Target, a bacterial protein-tyrosine-phosphatase: MKFVTTLHKGWSILTRRLREQGVWVTLQWAWGRGLSYVTGVPVLRYSRVTPQLYVGPQFNAAGKRALEREGITAVVNLRTEFDDAAHGLAFPHYCYLPTIDDDSPSAEHFQRGVDFIRAQIAAGRKVYIHCKAGVGRAPTLAAAYLIAEGDTLDGAIARIKQARPFITITPPQMAALRTYAAELEQLRD

Starting antibody Fv, its heavy (HC) and light (LC) chains each numbered sequentially: VH: QVQLVQSGAEVKKPGSSVKVSCKASGYLTRFDAISWVRQAPGQGLEYLGYIYPLSGFANYNEKFKGRVTITADKSTSTAYMELSSLRSEDTAVYYCARSVVPRRFDLYFDVWGQGTMVTVSS VL: DVVMTQSPLSLPVTLGQPASISCRSSQSRVHGGGKLEVNWFQQRPGQSPRRLIYKTSNRASGVPDRFSGSGSGTDFTLKISRVEAEDVGVYYCMQGLQLPLTFGQGTKLEIK

The predicted pose of the binder on its target:
């Protein structure tokens, strides 16, 4: 019963991605997300957006050790459904911003997340932003940070897609990014 | 124009704590950061930490981590700096200062408070 | 940490003459890869600091045009074209782009 339901959901996601993102990007998704799902270890090739900024999926204890070896000491977690600190997975610098899946971070969560990321990078640290799959909520916050650093909205998304081409920012997430970008233009001083 | 008004001078004994307030006139936005800087008599300026009052996010100079706590009350637009385990070398004027950081990180202190003298003596 | 080194630490100046204060940083870039920039503050006797220059060369609102800033890389300068009596005080450079924030030691400007 659960096995059949899981296969049907996986098939539905696969066919939607093939239609929307094409074959090559779907294969990258299957490898990057599929391997991290099975092992609990992020595929870092698909996570490194800049030398100090990473975007990826939920990790387990082995994944935490791999992130530590990469030099990551700061994490932003966007999952309502799983708090890294409650499961012994918290990093020394931890920002918990619970956000409903497929929804956007609130304006307050954008500000707290961007403030945290800026401070960690200003302190010389590497930051890992995650949600469950690393394709929606986490890329949305990463884009907000890049916009705050001076990228256009489209440019920020393009930079993230260069590392993680299979990200899927939902219409609510995109609308929130547009609102955030507009608010920053009002405060350019 | 935002102005920053700090609490009055304090005299404290070694081992105690002090909590200095910094009230902003008008309303702070979510992009306003309040930083704390101190100046020992006849000495230069030293950074302690900062806070975004509306989000409550704070960052501390590692030199003072464990002794400094920076908080804010967003309903009153007031930031607080508490320094614990006071020593005589903590005698200084404590300043708050504002930066507006909507984009790239830059704490540039465009507005300063009047300063709060904290004297630590036995 | 970025070390900011000012020179001179004491600067006696004749009224109406120019003054120049140097600030040298220990590095030319900050975390995240951006160029280091400096701010300059004036602290008159018995007063809080006030901002004079931001982002190396931009004069703050209400600051007389006799104050100017320049520099790049690791070397930064504050210039006062014609020193007035009200310019007495201590001048600090600071970088605010990398944590922890760091100040120069200060330069005391006096009228001789």

All structures and binding outcomes here are computer predictions, not measurements.

## Variant 1

Q: HC R30 in CDR-H1 lies against target Q111 and forms a salt bridge with E183. HC P102 in CDR-H3 contacts target L187 and R118. What do R30V and P102G do?

A: Predicted binding is weaker, so the starting design stays. The variant cannot be placed reliably on the target, though losing the salt bridge is a plausible cost.

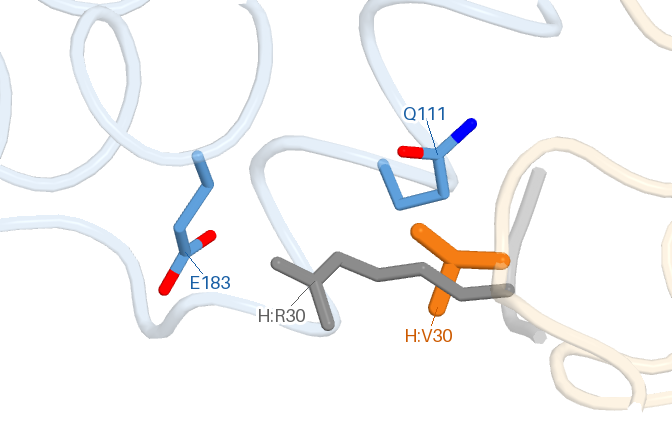
HC R30V, overlaid on the earlier pose, with the old side chain gray, the new one orange, and target Q111 and E183 blue. Throughout, dashed lines are the polar contacts of just the one model drawn; some don't hold up in repeat predictions, and the text doesn't count them.

## Variant 2

Q: HC S55 in CDR-H2 rests against target R112. What happens with S55G?

A: Predicted affinity rises sharply, and the substitution is kept. Glycine only grazes target R112, and HC F57 loses target A119, so contacts do not explain the gain. Glycine may allow a more favorable loop shape.

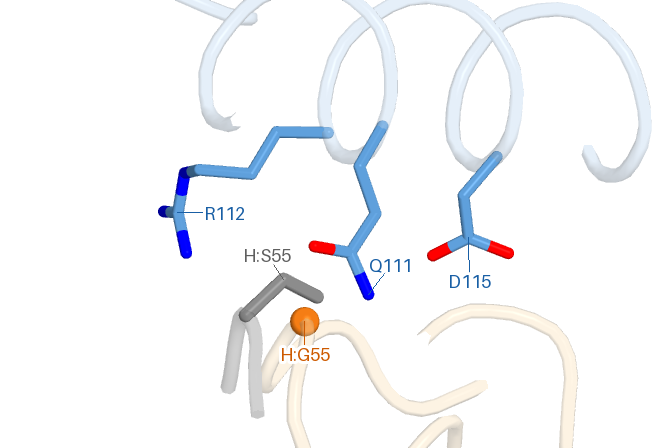
HC S55G beside target Q111, R112 and D115.

## Variant 3

Q: HC G55 grazes target R112, while HC Y108 in CDR-H3 has no lasting target contact. How do G55Q and Y108R fare?

A: This is a far poorer predicted binder, and both are dropped. No reliable pose emerges; either substitution might disturb its loop.

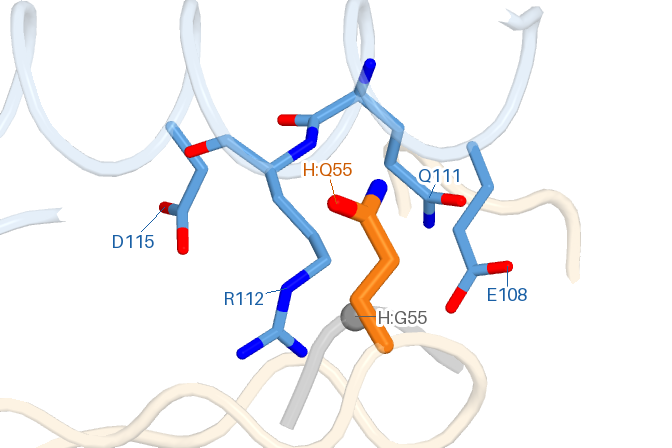
HC G55Q, overlaid on the earlier pose, near target E108, Q111, R112 and D115.

## Variant 4

Q: HC Y52 in CDR-H2 leans on target D115, and HC R104 in CDR-H3 shares a backbone hydrogen bond with target A148. What about Y52F and R104G?

A: Predicted binding is stronger, and both carry forward. Those contacts persist, and the HC G104 backbone bonds to target R118, which loses contacts with HC R103 and F105. The tyrosine hydroxyl seems dispensable and glycine may help CDR-H3 settle, but their effects cannot be separated.

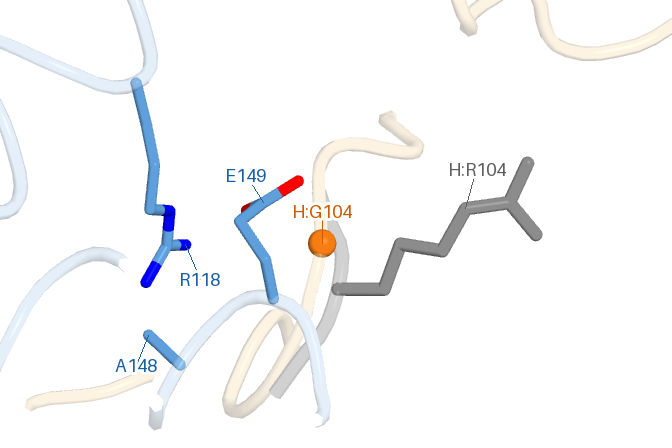
HC R104G with target R118, A148 and E149.

## Variant 5

Q: HC L54 in CDR-H2 has no steady target partner, and the backbone of LC G32 in CDR-L1 bonds to target Q52. What follows from HC L54Y with LC G32S?

A: Predicted affinity rises, making this the best design so far. HC Y54 covers target A107, E108 and Q111, while HC K74 gains a salt bridge to target E108. LC S32 loses the bond and just brushes target I121. The ring lying along the helix is the likelier contributor, though it is not tested alone.

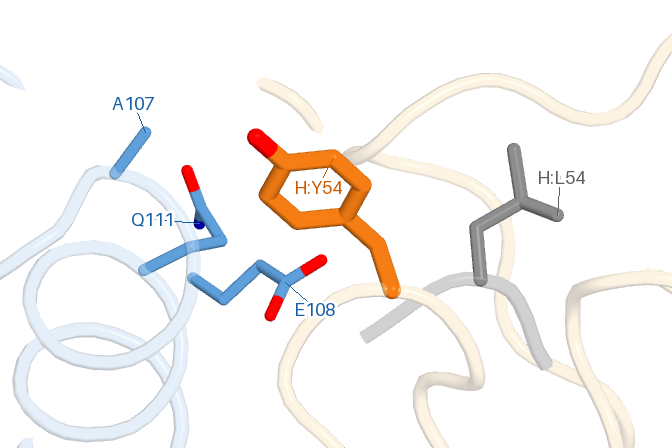
HC L54Y beside target A107, E108 and Q111.

## Variant 6

Q: HC G55 skims target E108 and R112, and HC P102 sits against target L187. What do G55Y and P102S bring?

A: Predicted binding is much weaker, and neither is kept. HC Y55 gains a hydrogen bond to target D115, and HC S102 one to target R118. However, HC R30 loses its bond to target Q111 and its packing against Y180 and E183, perhaps outweighing the additions.

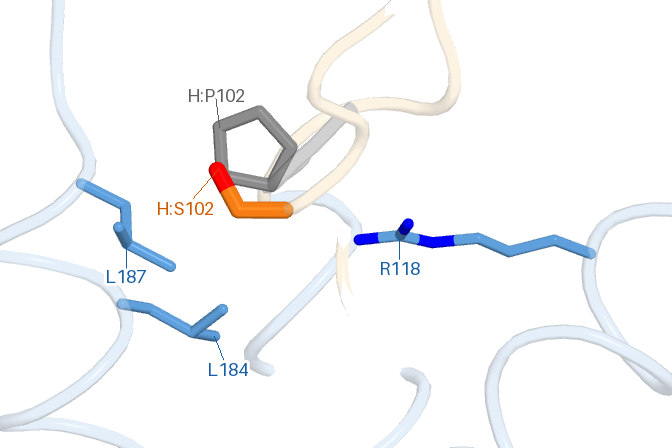
HC P102S near target R118, L184 and L187.

## Variant 7

Q: HC R103 touches target L184 and lies near R188, another positive charge. The HC G104 backbone bonds to target R118 and A148. How do R103V and G104R compare?

A: Predicted affinity falls steeply, so both are discarded. HC V103 meets target R188, but HC R104 lacks the bond to target R118, and HC R30 again loses contacts. Giving up glycine may cost more than relieving charge repulsion returns.

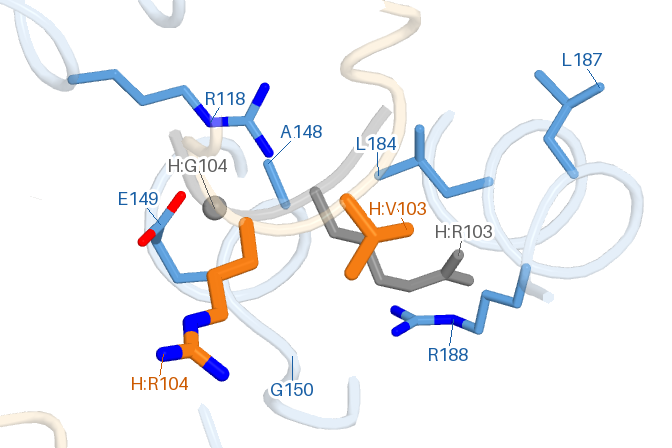
HC R103V and G104R among target R118, A148, L184 and R188.

## Variant 8

Q: HC F31 in CDR-H1 contacts target Q111, Y180, L184 and L187, while HC V100 and Y108 in CDR-H3 make no stable target contact. What comes of F31I, V100R and Y108S?

A: The variant is a better predicted binder, and all three are kept. HC I31 retains only target L187, which HC T29 and R30 now also contact and HC R100 grazes. HC S108 stays clear of the target. A smaller residue at HC 31 may let the loop resettle, but no single substitution can take the credit.

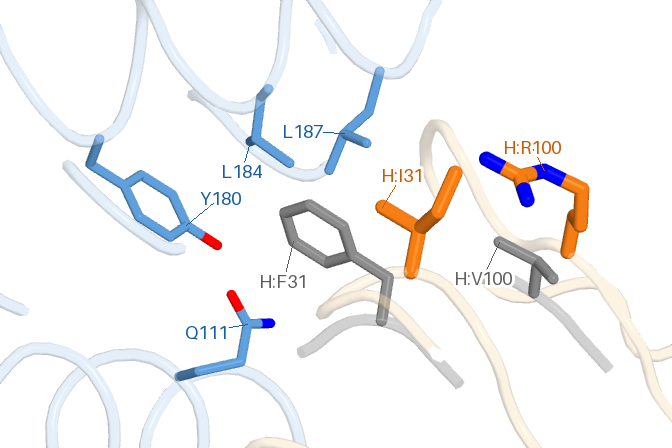
HC F31I and V100R with target Q111, Y180, L184 and L187.

## Variant 9

Q: LC L97 in CDR-L3 only brushes target A122. What does L97I do?

A: Predicted affinity is essentially unchanged, and leucine stays. Isoleucine makes the same glancing contact, probably too slight for its shape to matter.

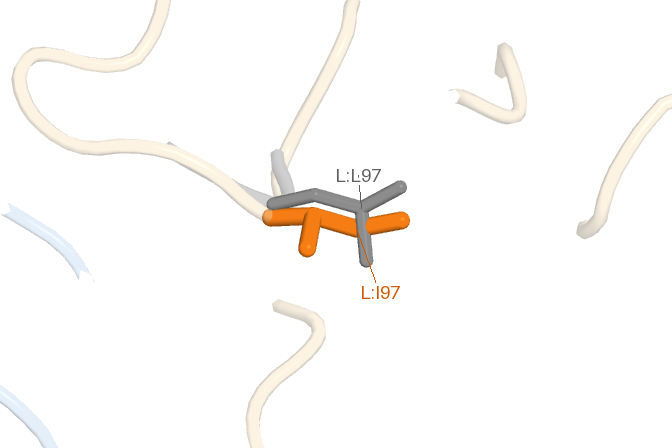
LC L97I, with no target residue close enough to draw.

## Variant 10

Q: HC F57 in CDR-H2 lies across target D115, F116 and A119, and HC F105 in CDR-H3 meets target A122. What happens with F57S and F105W?

A: Predicted binding is weaker, so both phenylalanines remain. HC W105 reaches target R118, A119 and A122, but HC S57 merely skims the helix. The extra tryptophan contacts probably cannot replace the lost ring.

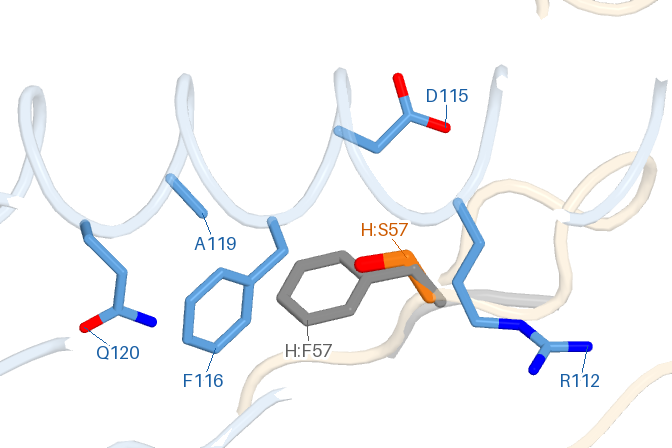
HC F57S beside target R112, D115, F116 and A119.

## Variant 11

Q: HC I31 rests on target L187. How does I31L fare?

A: Predicted binding is about the same, and isoleucine stays. Leucine touches the same residue, suggesting that either branching pattern suits this spot.

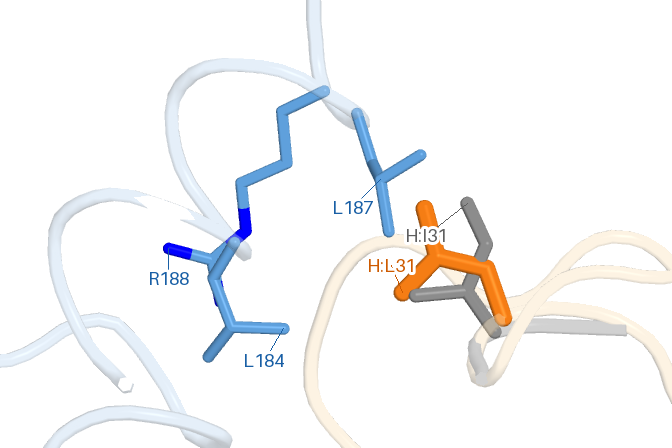
HC I31L near target L184, L187 and R188.

## Variant 12

Q: HC Y54 lies against target E108 and Q111. What is the effect of Y54V?

A: Predicted affinity falls, and tyrosine is retained. Valine makes no lasting target contact. The HC K74 salt bridge to target E108 and the HC R30 bond to target Q111 also disappear. This lone substitution supports a role for tyrosine, whose reach valine presumably lacks.

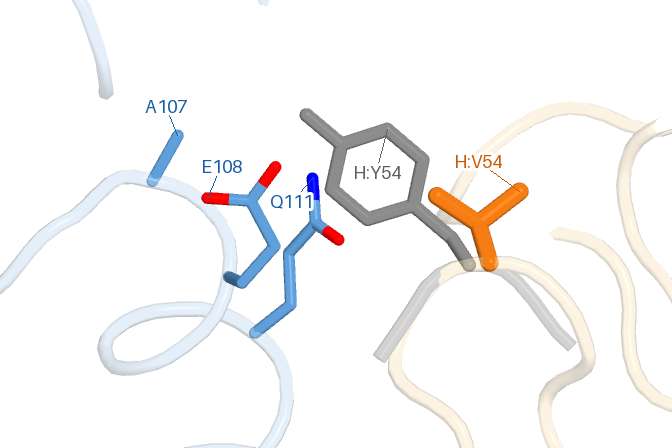
HC Y54V with target A107, E108 and Q111.

## Variant 13

Q: The HC G55 backbone now bonds to target R112, while HC P102 and R103 contact target R188. What do G55H, P102G and R103K do together?

A: Predicted affinity holds roughly level, and none is adopted. HC H55 keeps the backbone bond and adds a hydrogen bond to target D115, and HC K103 forms a salt bridge with target E185. HC G102 bonds to target R118, but HC R30, G56 and G104 lose hydrogen bonds. Gains and losses may cancel.

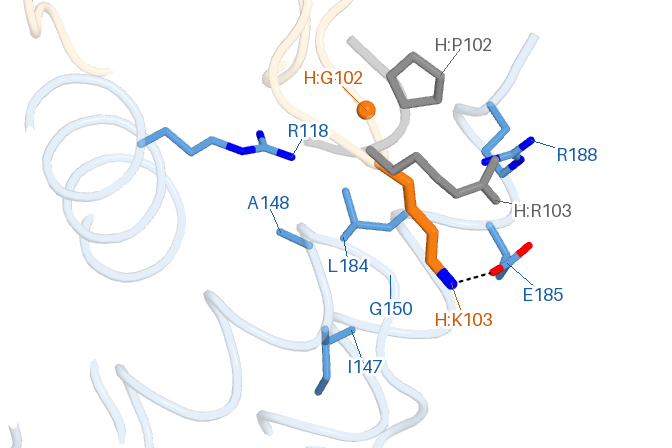
HC R103K and P102G among target R118, L184, E185 and R188.

## Variant 14

Q: HC F57 covers target D115, F116 and A119, and HC R103 sits against target R188. What about F57Y with R103V?

A: Little changes in predicted binding, so the best design so far stands. HC Y57 preserves the ring contacts and bonds to target Q120, while HC V103 touches target R188 without repulsion. Valine's apparent harmlessness here points to HC G104R as the likelier problem in variant 7.

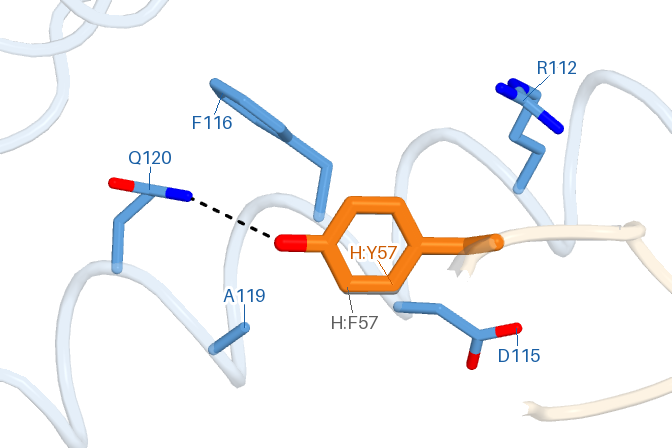
HC F57Y beside target D115, F116, A119 and Q120.

## Variant 15

Q: HC I31 makes a hydrophobic contact with target L187. What happens with the more polar I31T?

A: The variant is a comparable predicted binder and is not carried forward. Threonine still meets target L187, so a modest side chain seems sufficient.

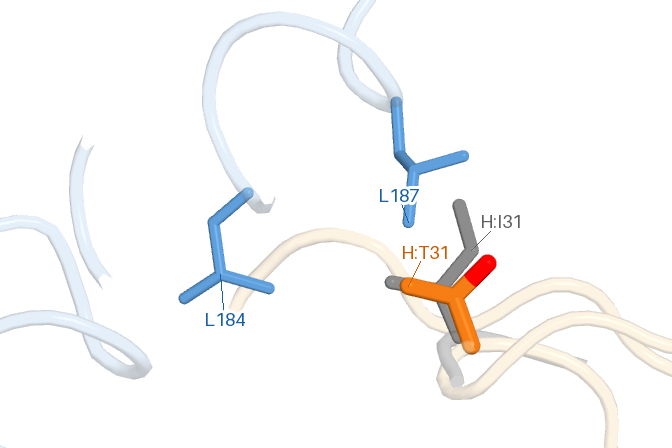
HC I31T near target L184 and L187.

## Variant 16

Q: HC Y54 contacts target E108 and Q111. LC L99 in CDR-L3 nestles against target A119, A122 and A123, with a backbone bond to A122. How do HC Y54K and LC L99W fare?

A: Predicted binding is far weaker, and both are dropped. HC K54 finds no steady partner, despite the nearby target glutamate. LC W99 keeps the backbone bond but packs against only target A123, perhaps being too bulky for this alanine patch. Either loss could contribute.

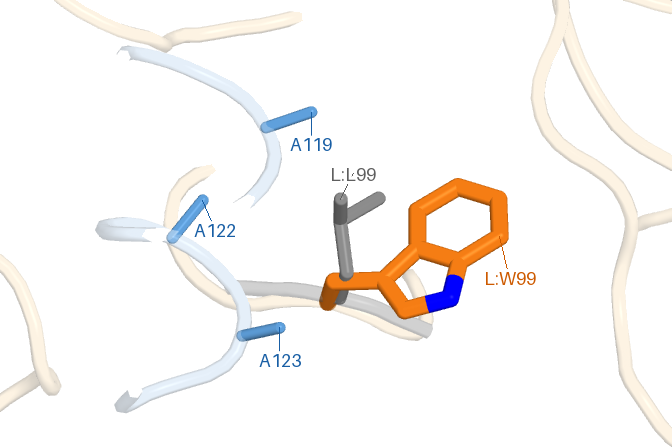
LC L99W with target A119, A122 and A123.

## Variant 17

Q: HC I31 touches target L187, the HC G56 backbone bonds to target R112, and HC F57 spans target D115, F116 and A119. What results from I31L, G56Y and F57W?

A: This is a poorer predicted binder, and none is kept. HC L31 contacts target L187 and R188, HC Y56 loses the backbone bond, and HC W57 retains only target F116. Since I31L alone changes little, crowding in CDR-H2 is the likelier cause.

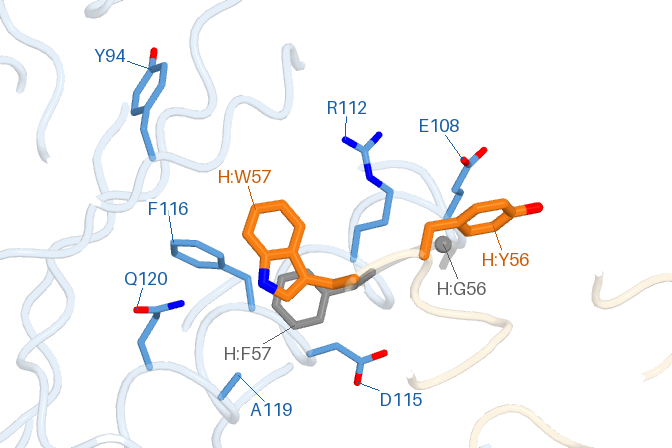
HC F57W and G56Y near target E108, R112, D115, F116 and A119.

## What the predictions favor

The best design overall is variant 8, a far better predicted binder than the start. It carries HC F31I, Y52F, L54Y, S55G, V100R, R104G and Y108S, plus LC G32S.

Its sequence: VH: QVQLVQSGAEVKKPGSSVKVSCKASGYLTRIDAISWVRQAPGQGLEYLGYIFPYGGFANYNEKFKGRVTITADKSTSTAYMELSSLRSEDTAVYYCARSRVPRGFDLSFDVWGQGTMVTVSS VL: DVVMTQSPLSLPVTLGQPASISCRSSQSRVHSGGKLEVNWFQQRPGQSPRRLIYKTSNRASGVPDRFSGSGSGTDFTLKISRVEAEDVGVYYCMQGLQLPLTFGQGTKLEIK

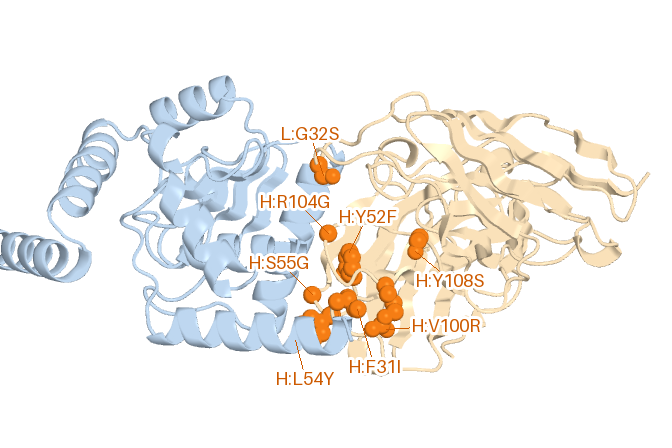
The final complex, with the target pale blue, the binder pale orange, and side chains that differ from the start as orange spheres.

Along the target helix from A107 to A123, the predictions favor aromatic rings in CDR-H2: HC F52 against target D115, HC Y54 against target E108 and Q111, and phenylalanine or tyrosine at HC 57. Between them, HC G55 and G56 offer their backbones to target R112. HC F105, LC H31 and LC L99 cover the helix's alanine-rich end.

On the target's C-terminal helix, the favored arrangement pairs HC R30 with target E183 and sets isoleucine, leucine or threonine at HC 31 against target L187. Glycine is preferred at HC 104, where it bonds to target R118 and A148, while HC 103 appears more permissive.

The predictions argue against losing the ring at HC 54. Less certainly, because the substitutions come in groups, they disfavor replacing HC R30 or G104, serine at HC 57, and extra bulk at HC 56, HC 57 or LC 99. Glutamine and tyrosine at HC 55 appear only in much poorer predicted binders, although histidine is tolerated in one combination. Added contacts alone do not reliably raise predicted affinity.